The target is a bacterial DUF2185 domain-containing protein.

Target sequence: MKYPFSEQQNTACIVCRHFMEGKRPALFVSHDDDGWWQFLCGDDNFEEDARIISIFEAFTLDETIGKLADLPCGCCAERETKDSEWSAFRAEE

Starting nanobody, numbered sequentially along the chain: QVQLVESGGGLVQAGGSLRLSCAASGFEDEPDAMAWYRQAPGKEREWVAAIQVATGSTKYADSVKGRFTISRDNAKNTVYLQMNSLKPEDTAVYYCYVLDDGEYWGQGTQVTVSA

Predicted complex (target, then binder):
Amino acid sequence: MKYPFSEQQNTACIVCRHFMEGKRPALFVSHDDDGWWQFLCGDDNFEEDARIISIFEAFTLDETIGKLADLPCGCCAERETKDSEWSAFRAEE
Amino acid sequence: QVQLVESGGGLVQAGGSLRLSCAASGFEDEPDAMAWYRQAPGKEREWVAAIQVATGSTKYADSVKGRFTISRDNAKNTVYLQMNSLKPEDTAVYYCYVLDDGEYWGQGTQVTVSA
Repeated sequence: MKYPFSEQQNTACIVCRHFMEGKRPALFVSHDDDGWWQFLCGDDNFEEDARIISIFEAFTLDETIGKLADLPCGCCAERETKDSEWSAFRAEE
Repeated sequence: QVQLVESGGGLVQAGGSLRLSCAASGFEDEPDAMAWYRQAPGKEREWVAAIQVATGSTKYADSVKGRFTISRDNAKNTVYLQMNSLKPEDTAVYYCYVLDDGEYWGQGTQVTVSA
């Protein structure tokens, strides 16, 4: 399966520890205005849960985030389960 | 051998400033990213700040945004954390982190902020 993101595989992104540890899928994704990606498991993500890994590592943990590879900067996407379709929307400050 | 050596920690009064340094050596290629984490006693280690080496783009945890600045000296492969307006809740061991075909951690440097 091909890595679909335009960033180099080793580019850093933010994840929650629940996702990084393989306990929960990515259910909320942000492609920030500054170009950073965030891959989060959902509503219970506190600041102390944030971790830095490569986008390639995040993709390896949950390949369905690859469907969002074209999500523009300043946009978010969410879904209810790993098997649900992503719903994309513009982030609000 | 890959080595990360933190320095610059210490005791400072609330409102004060400290500058942490992390010298990275032993990497065959340029790191992908460098970051700082911290861990207070009885708490989990938490991310503080990160910098993308290729672009210089930075990111901060909300609790430190506007007070801390991460920066890098490309020539020395050294990352810095400038900590201003320090609060007692910033008290922790601060760890240097490097992402480069794997994850690498330093031994930590203690920062103590007294009221």

All structures and outcomes here are computed predictions, and none has been tested experimentally.

The first mutant, Leu99Ala in CDR3, was predicted to bind more weakly than the starting design, which served as the baseline. The leucine had rested against target Ala12, Ile53 and Ser54, whereas alanine reached only Ile53. Binder Arg45 also lost its backbone hydrogen bond to target Arg51, although new contacts formed around CDR1. With so much shifting, the loss could not be blamed on side-chain size alone. Leucine stayed.

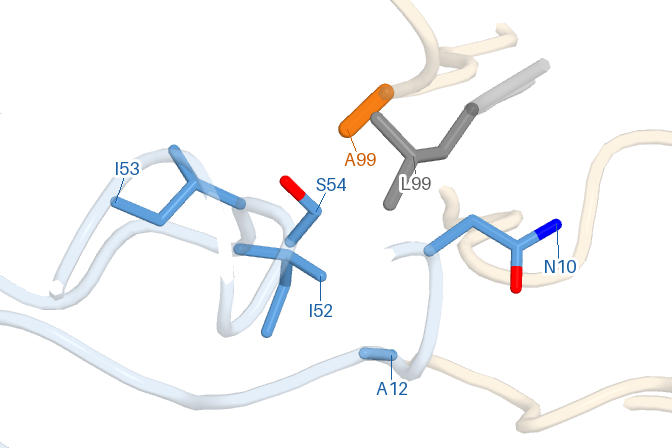
Leu99Ala beside target Ala12, Ile53 and Ser54, with the old side chain in gray, the new one in orange and target residues in blue. The close-ups each come from a single predicted structure, whose polar contacts are dashed; only those that persist from model to model count as bonds in the text.

Glu103Tyr, also in CDR3, was a predicted gain for binding. The glutamate had only grazed target Ile52 and Ile53. Tyrosine lay against target Ile53 and the helix residue Glu57, and hydrogen-bonded to Glu57 and the Ser54 backbone. A ring with a polar tip probably suited this mix of nonpolar and acidic surface better than a negative charge did. This mutant became the baseline.

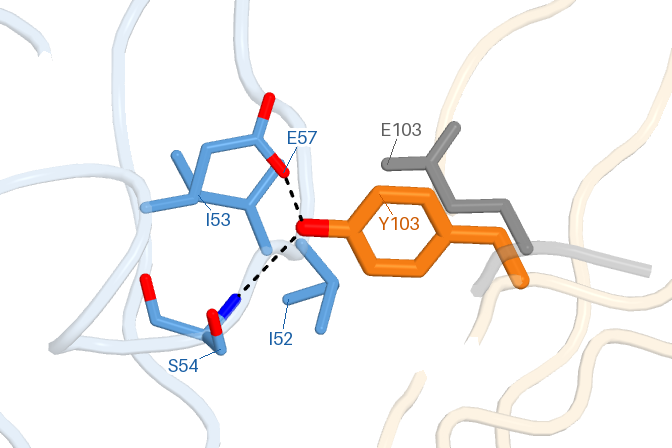
Glu103Tyr with target Ile52, Ile53, Ser54 and Glu57.

The Leu99Met mutant brought no gain and no loss in predicted binding. Methionine kept the leucine's contacts with target Ala12 and Ser54 and added Ile53. One medium-sized hydrophobic side chain apparently served as well as another, and the baseline was unchanged.

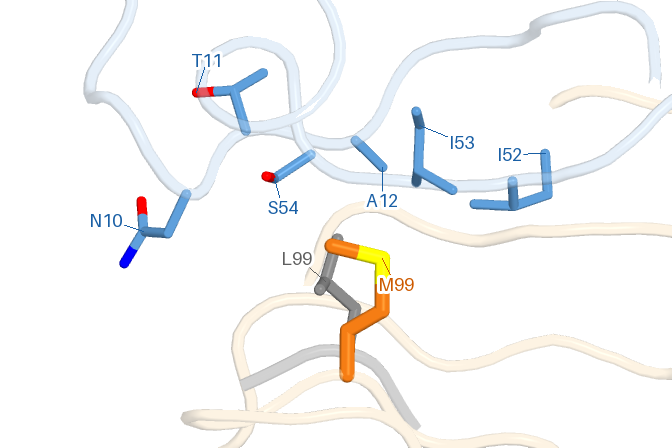
Leu99Met with target Ala12, Ile53, Ser54 and their neighbors.

With Ser57Ile in CDR2, the nanobody was expected to match the baseline as a binder. Serine had hydrogen-bonded to target Trp36 and the backbone of Asp34, while isoleucine simply leaned on Asp34. Those bonds seemed to be worth little, perhaps because water can readily replace such partners. Serine was retained.

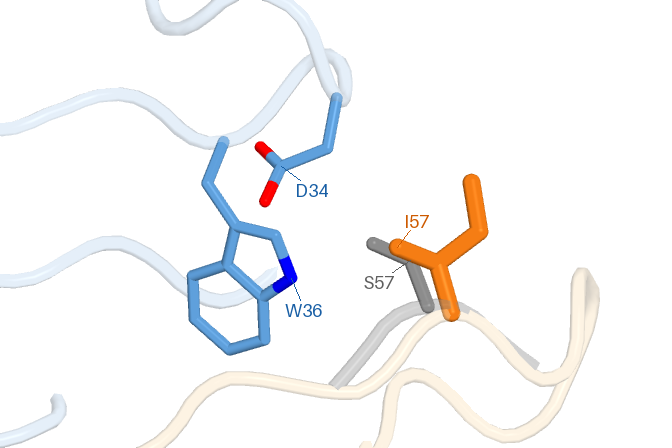
Ser57Ile near target Asp34 and Trp36.

Gln52Lys, in CDR2, gave stronger predicted binding than the baseline. Like glutamine, lysine hydrogen-bonded to the backbone of target Ala12 and lay against Ala12 and Trp36. The differences were nearby: binder Asp32 moved from target Asn10 to Thr11 and gained a hydrogen bond to the Ala12 backbone, while binder Trp47 and Ser57 gave up contacts with target Ile14 and Trp36, respectively. The positive charge may have helped settle the binder's Asp32, or suited this generally acidic target. Lys52 joined Tyr103 in the baseline.

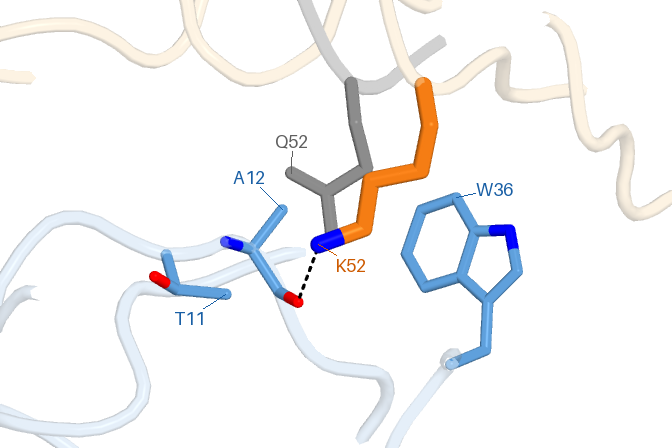
Gln52Lys with target Thr11, Ala12 and Trp36.

Val53Leu, next door in CDR2, was a non-event for predicted binding. Neither side chain made lasting contact with the target. Binder Lys52 and Leu99 drew away from target Ala12, and binder Asp100 lost a backbone hydrogen bond to target Asn10, at no evident cost. The mutant was not adopted.

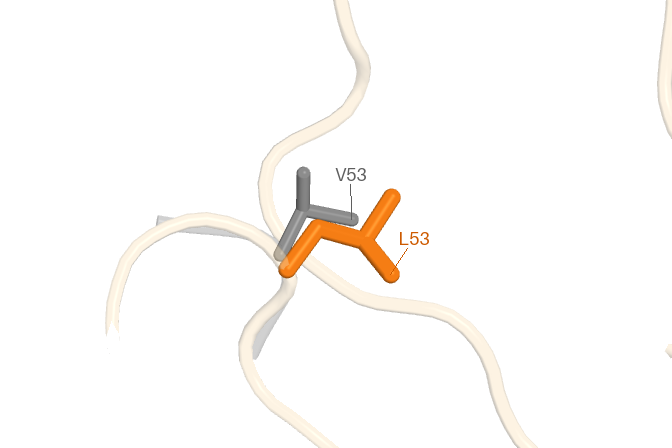
Val53Leu, with no target residue near enough to be drawn.

The Ala50Phe/Lys59His/Leu99Val mutant was dropped, with far worse predicted binding. It could not be placed reliably on the target, so its contacts were unknown. In the baseline, CDR2's Ala50 sat against target Trp36 and Ile52, and Lys59 formed salt bridges with target Asp32 and Asp34. Phenylalanine might have crowded the first site and mostly neutral histidine weakened the second, while valine shortened the reach of position 99. These effects could not be separated.

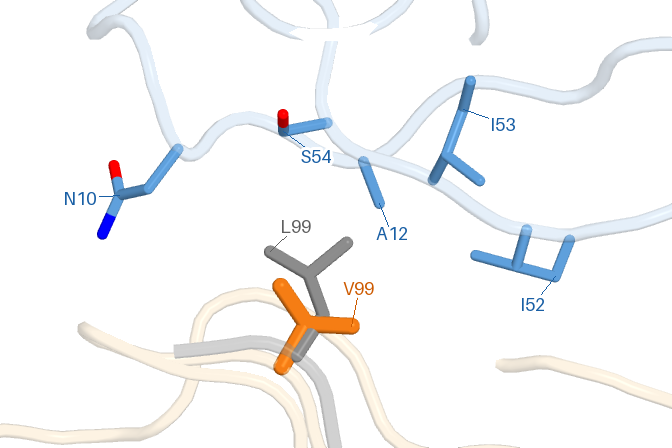
Leu99Val, with the mutant laid onto the baseline's pose, near target Asn10, Ala12, Ile52, Ile53 and Ser54.

Had Ala50Val/Tyr97Trp/Tyr103Lys gone ahead, the baseline would have been much the better binder, according to the prediction. Valine still touched target Trp36 and Ile52. Tryptophan, in CDR3, stayed against target Ile52 but lacked the tyrosine's hydrogen bond to its backbone. Lys103 formed a salt bridge with target Glu57 but gave up the contacts with Ile53 and Ser54. That salt bridge did not rescue the combination, and no single substitution could be blamed.

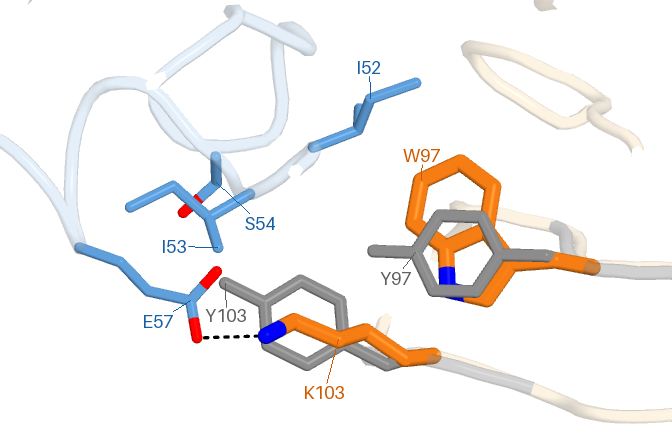
Tyr103Lys and Tyr97Trp with target Ile52, Ile53, Ser54 and Glu57.

Ala50Lys alone was computed to bind far more weakly than the baseline. No dependable bound arrangement emerged. Alanine's methyl group had fitted against target Trp36 and Ile52, where a long, charged side chain would probably lack both room and water. Every mutant so far with a larger residue here had fared badly, consistent with a tight site, though only this one isolated the position. Alanine stayed.

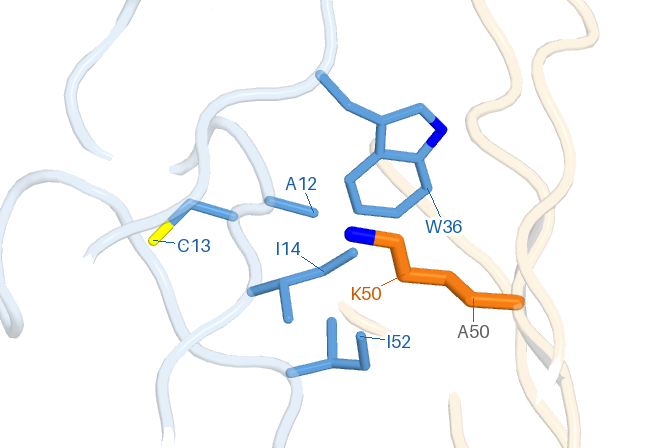
Ala50Lys, with the mutant laid onto the baseline's pose, near target Ile14, Trp36 and Ile52.

Thr58Arg, in CDR2, made no real difference to predicted binding. Both residues merely brushed target Asp34 and Trp36, and arginine formed no salt bridge. Adding positive charge near an acidic residue apparently did little unless the two could actually meet. The baseline stood.

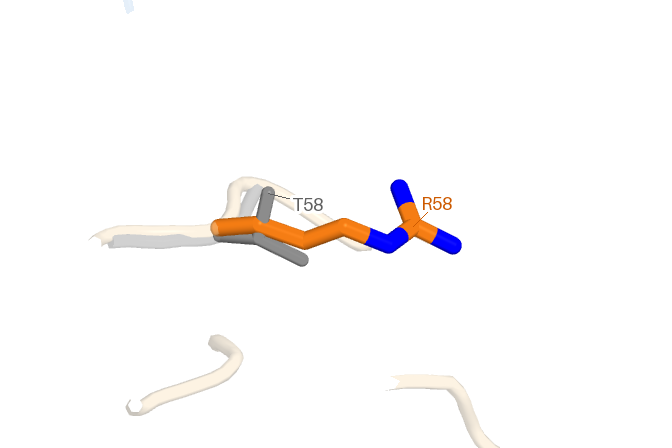
Thr58Arg, with no target residue within drawing range.

The Asp32Asn/Lys52Arg/Lys59Arg mutant was set aside, as it was predicted to bind the target worse. Asn32, in CDR1, hydrogen-bonded to the backbone of target Asn10 as well as Ala12. Arg52 kept its bond to the Ala12 backbone and added one to target Gly35, though it no longer nestled against Ala12. Arg59 preserved the salt bridges with target Asp32 and Asp34. These contacts did not explain the decline, which showed that extra hydrogen bonds need not improve a design.

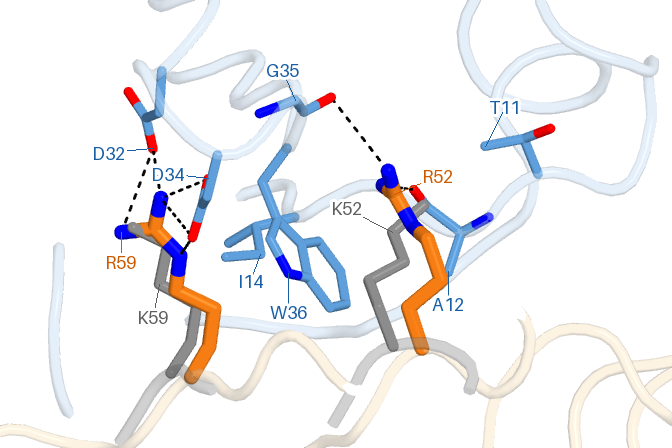
Lys59Arg and Lys52Arg with target Ala12, Asp32, Asp34, Gly35 and Trp36.

With Leu99Ser in place, the nanobody was expected to equal the baseline. Leucine had spanned target Asn10, Ala12, Ile53 and Ser54, while serine only skimmed the surface. Binder Asp100 traded its backbone hydrogen bond to target Asn10 for a side-chain one, and binder Asp101 also bonded to Asn10, which may have compensated. Hydrophobic bulk at position 99 was therefore not indispensable, despite the alanine result on an earlier baseline. Leucine was kept.

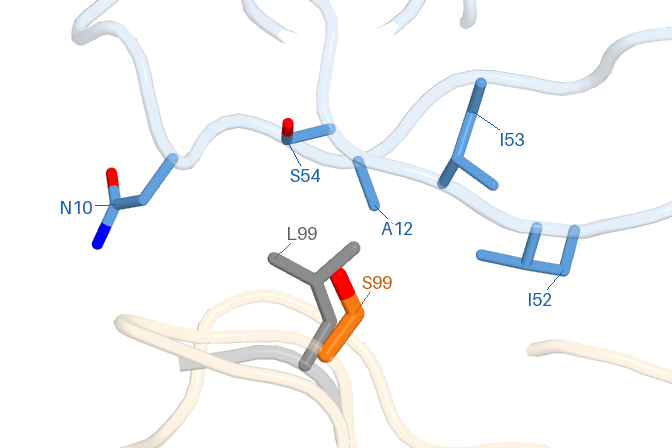
Leu99Ser near target Asn10, Ala12, Ile52, Ile53 and Ser54.

Tyr97Met was equivalent to the baseline in predicted binding. Methionine remained against target Ile52 but could not reproduce the hydroxyl's hydrogen bond to its backbone. Binder Leu99 and Tyr103 also shed some contact. Covering target Ile52 seemed to be enough at this position, with the hydrogen bond optional. The substitution was not carried forward.

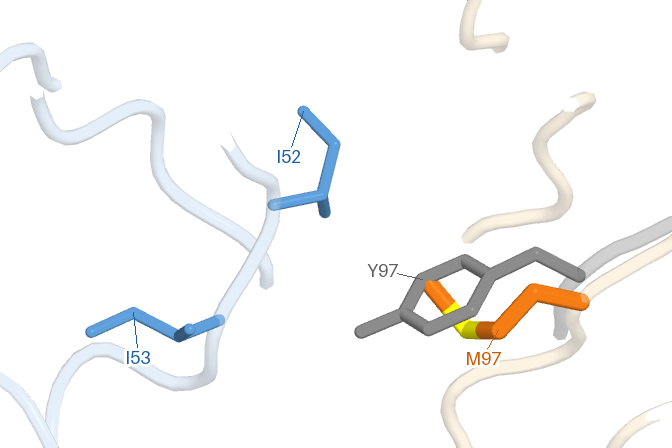
Tyr97Met beside target Ile52 and Ile53.

Leu99Arg was a large predicted loss for binding. Arginine formed a salt bridge with target Glu57 but abandoned the leucine's contacts with Asn10, Ala12, Ile53 and Ser54. Binder Tyr103 lost its hold on target Ile53 and the Ser54 backbone, and binder Asp100 lost its backbone bond to Asn10. Since serine had been tolerated, the likely problem was a long, charged side chain disturbing its neighbors, Tyr103 above all. The mutant was discarded.

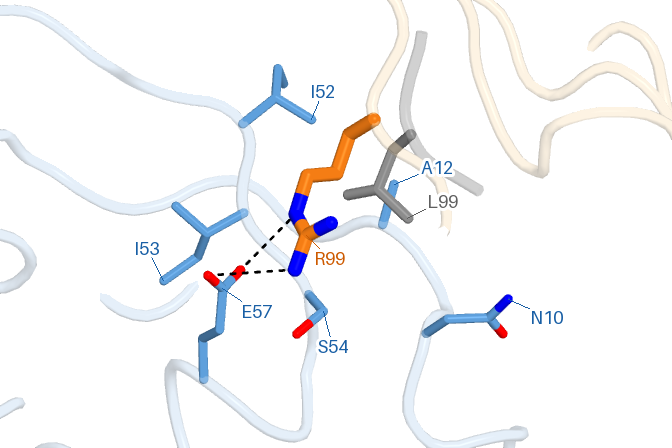
Leu99Arg with target Asn10, Ala12, Ile53, Ser54 and Glu57.

The Ile51Thr mutant, in CDR2, offered neither gain nor loss in predicted binding. Both residues had only marginal contact with target Trp36, so a smaller, more polar side chain changed little at the interface. Isoleucine remained.

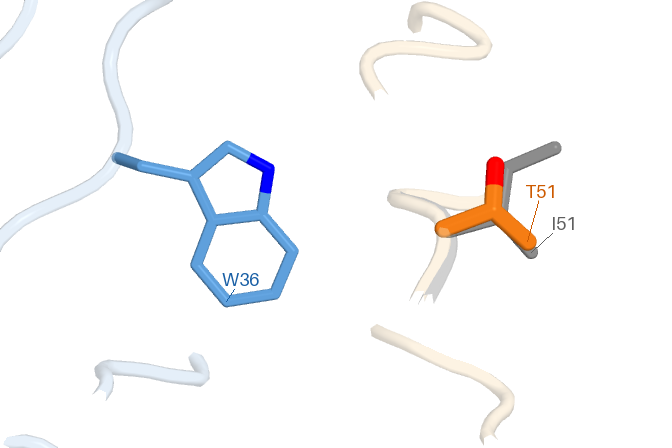
Ile51Thr near target Trp36.

Had Asp32Ile been adopted, the baseline would have been the far better binder by prediction. Isoleucine touched target Asn10, Thr11 and Ala12, but lost the aspartate's hydrogen bond to the Ala12 backbone. Binder Lys52 lost its own bond to that backbone, and binder Arg45 its bond to target Arg51, while binder Glu46 came close to the similarly charged target Glu47. Nonpolar contact was apparently a poor replacement for the polar network around target Ala12. Aspartate stayed.

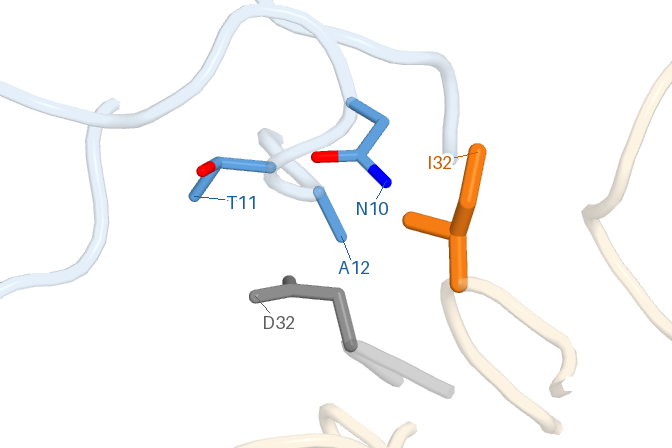
Asp32Ile against target Asn10, Thr11 and Ala12.

Val53Leu/Ser57Ala/Leu99Ile was predicted to bind more strongly than the baseline. Leu53 still stood clear of the target. Ala57 lost the serine's hydrogen bond to the target Asp34 backbone, but stayed against that residue and kept its backbone bond to target Trp36. Ile99 retained the leucine's contacts and added target Ile52. Binder Ala33 also met target Trp36, while binder Lys52 eased away from target Ala12. A closer nonpolar fit may have helped. Val53Leu alone had been neutral, but no substitution could be credited individually, and all three entered the baseline.

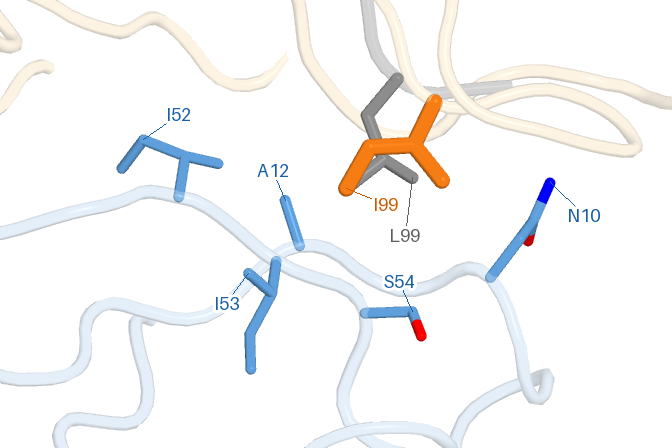
Leu99Ile with target Asn10, Ala12, Ile52, Ile53 and Ser54.

Lys59Asp, in CDR2, was a loss for predicted binding. Lysine had lain along target Ile14 and Trp36 and formed salt bridges with target Asp32 and Asp34. Aspartate kept only the Ile14 contact and put a negative charge beside the target's Asp32. Binder Asp100 also lost its backbone bond to target Asn10. Turning attraction into repulsion was the likely cause, and lysine was retained.

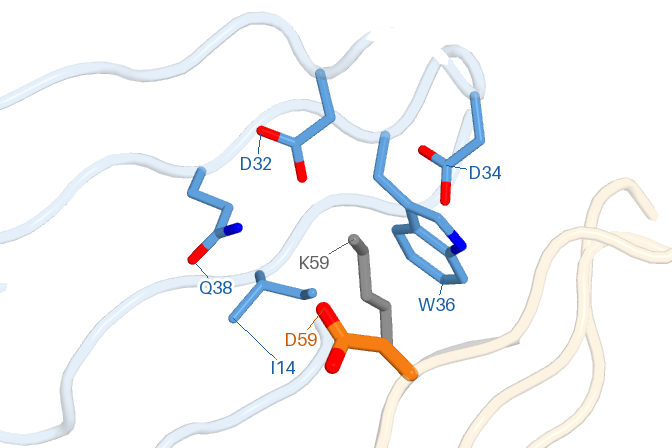
Lys59Asp with target Ile14, Asp32, Asp34 and Trp36.

The best design overall carried Gln52Lys/Val53Leu/Ser57Ala/Leu99Ile/Glu103Tyr. It was predicted to bind far better than the starting nanobody, with a confidently modelled interface.

Final sequence: QVQLVESGGGLVQAGGSLRLSCAASGFEDEPDAMAWYRQAPGKEREWVAAIKLATGATKYADSVKGRFTISRDNAKNTVYLQMNSLKPEDTAVYYCYVIDDGYYWGQGTQVTVSA

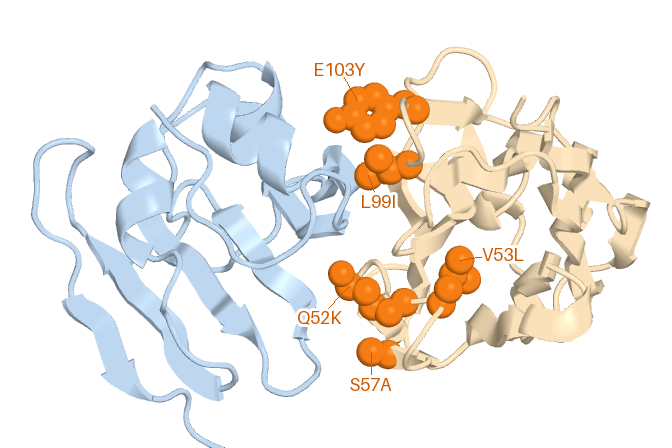
The whole final complex, with the target in pale blue, the binder in pale orange and side chains that differ from the start as orange spheres.

The predictions favored a binder that covered the target's strand residues Trp36, Ile52 and Ile53 with closely fitting side chains. That meant a small alanine at binder position 50, tyrosine or methionine at 97, and tyrosine at 103, which could also hydrogen-bond to target Glu57. Position 99 accepted several uncharged residues, though alanine did worse, and the best design had isoleucine there. Framework residues Tyr37, Arg45 and Trp47 lined target Ala50 to Ile52, and Glu44 paired with target Arg17, but none was varied.

Among polar contacts, the predictions favored binder Asp32 and Lys52 bonding to the target Ala12 backbone, and binder Lys59 facing target Asp32 and Asp34. Binder positions 51, 53, 57 and 58 tolerated the single substitutions tried. They disfavored a long, charged side chain at 50 or 99, a hydrophobic one at 32 and an acidic one at 59 or 103, and they did not reward a salt bridge to target Glu57 that came at the expense of the fit over Ile53 and Ser54.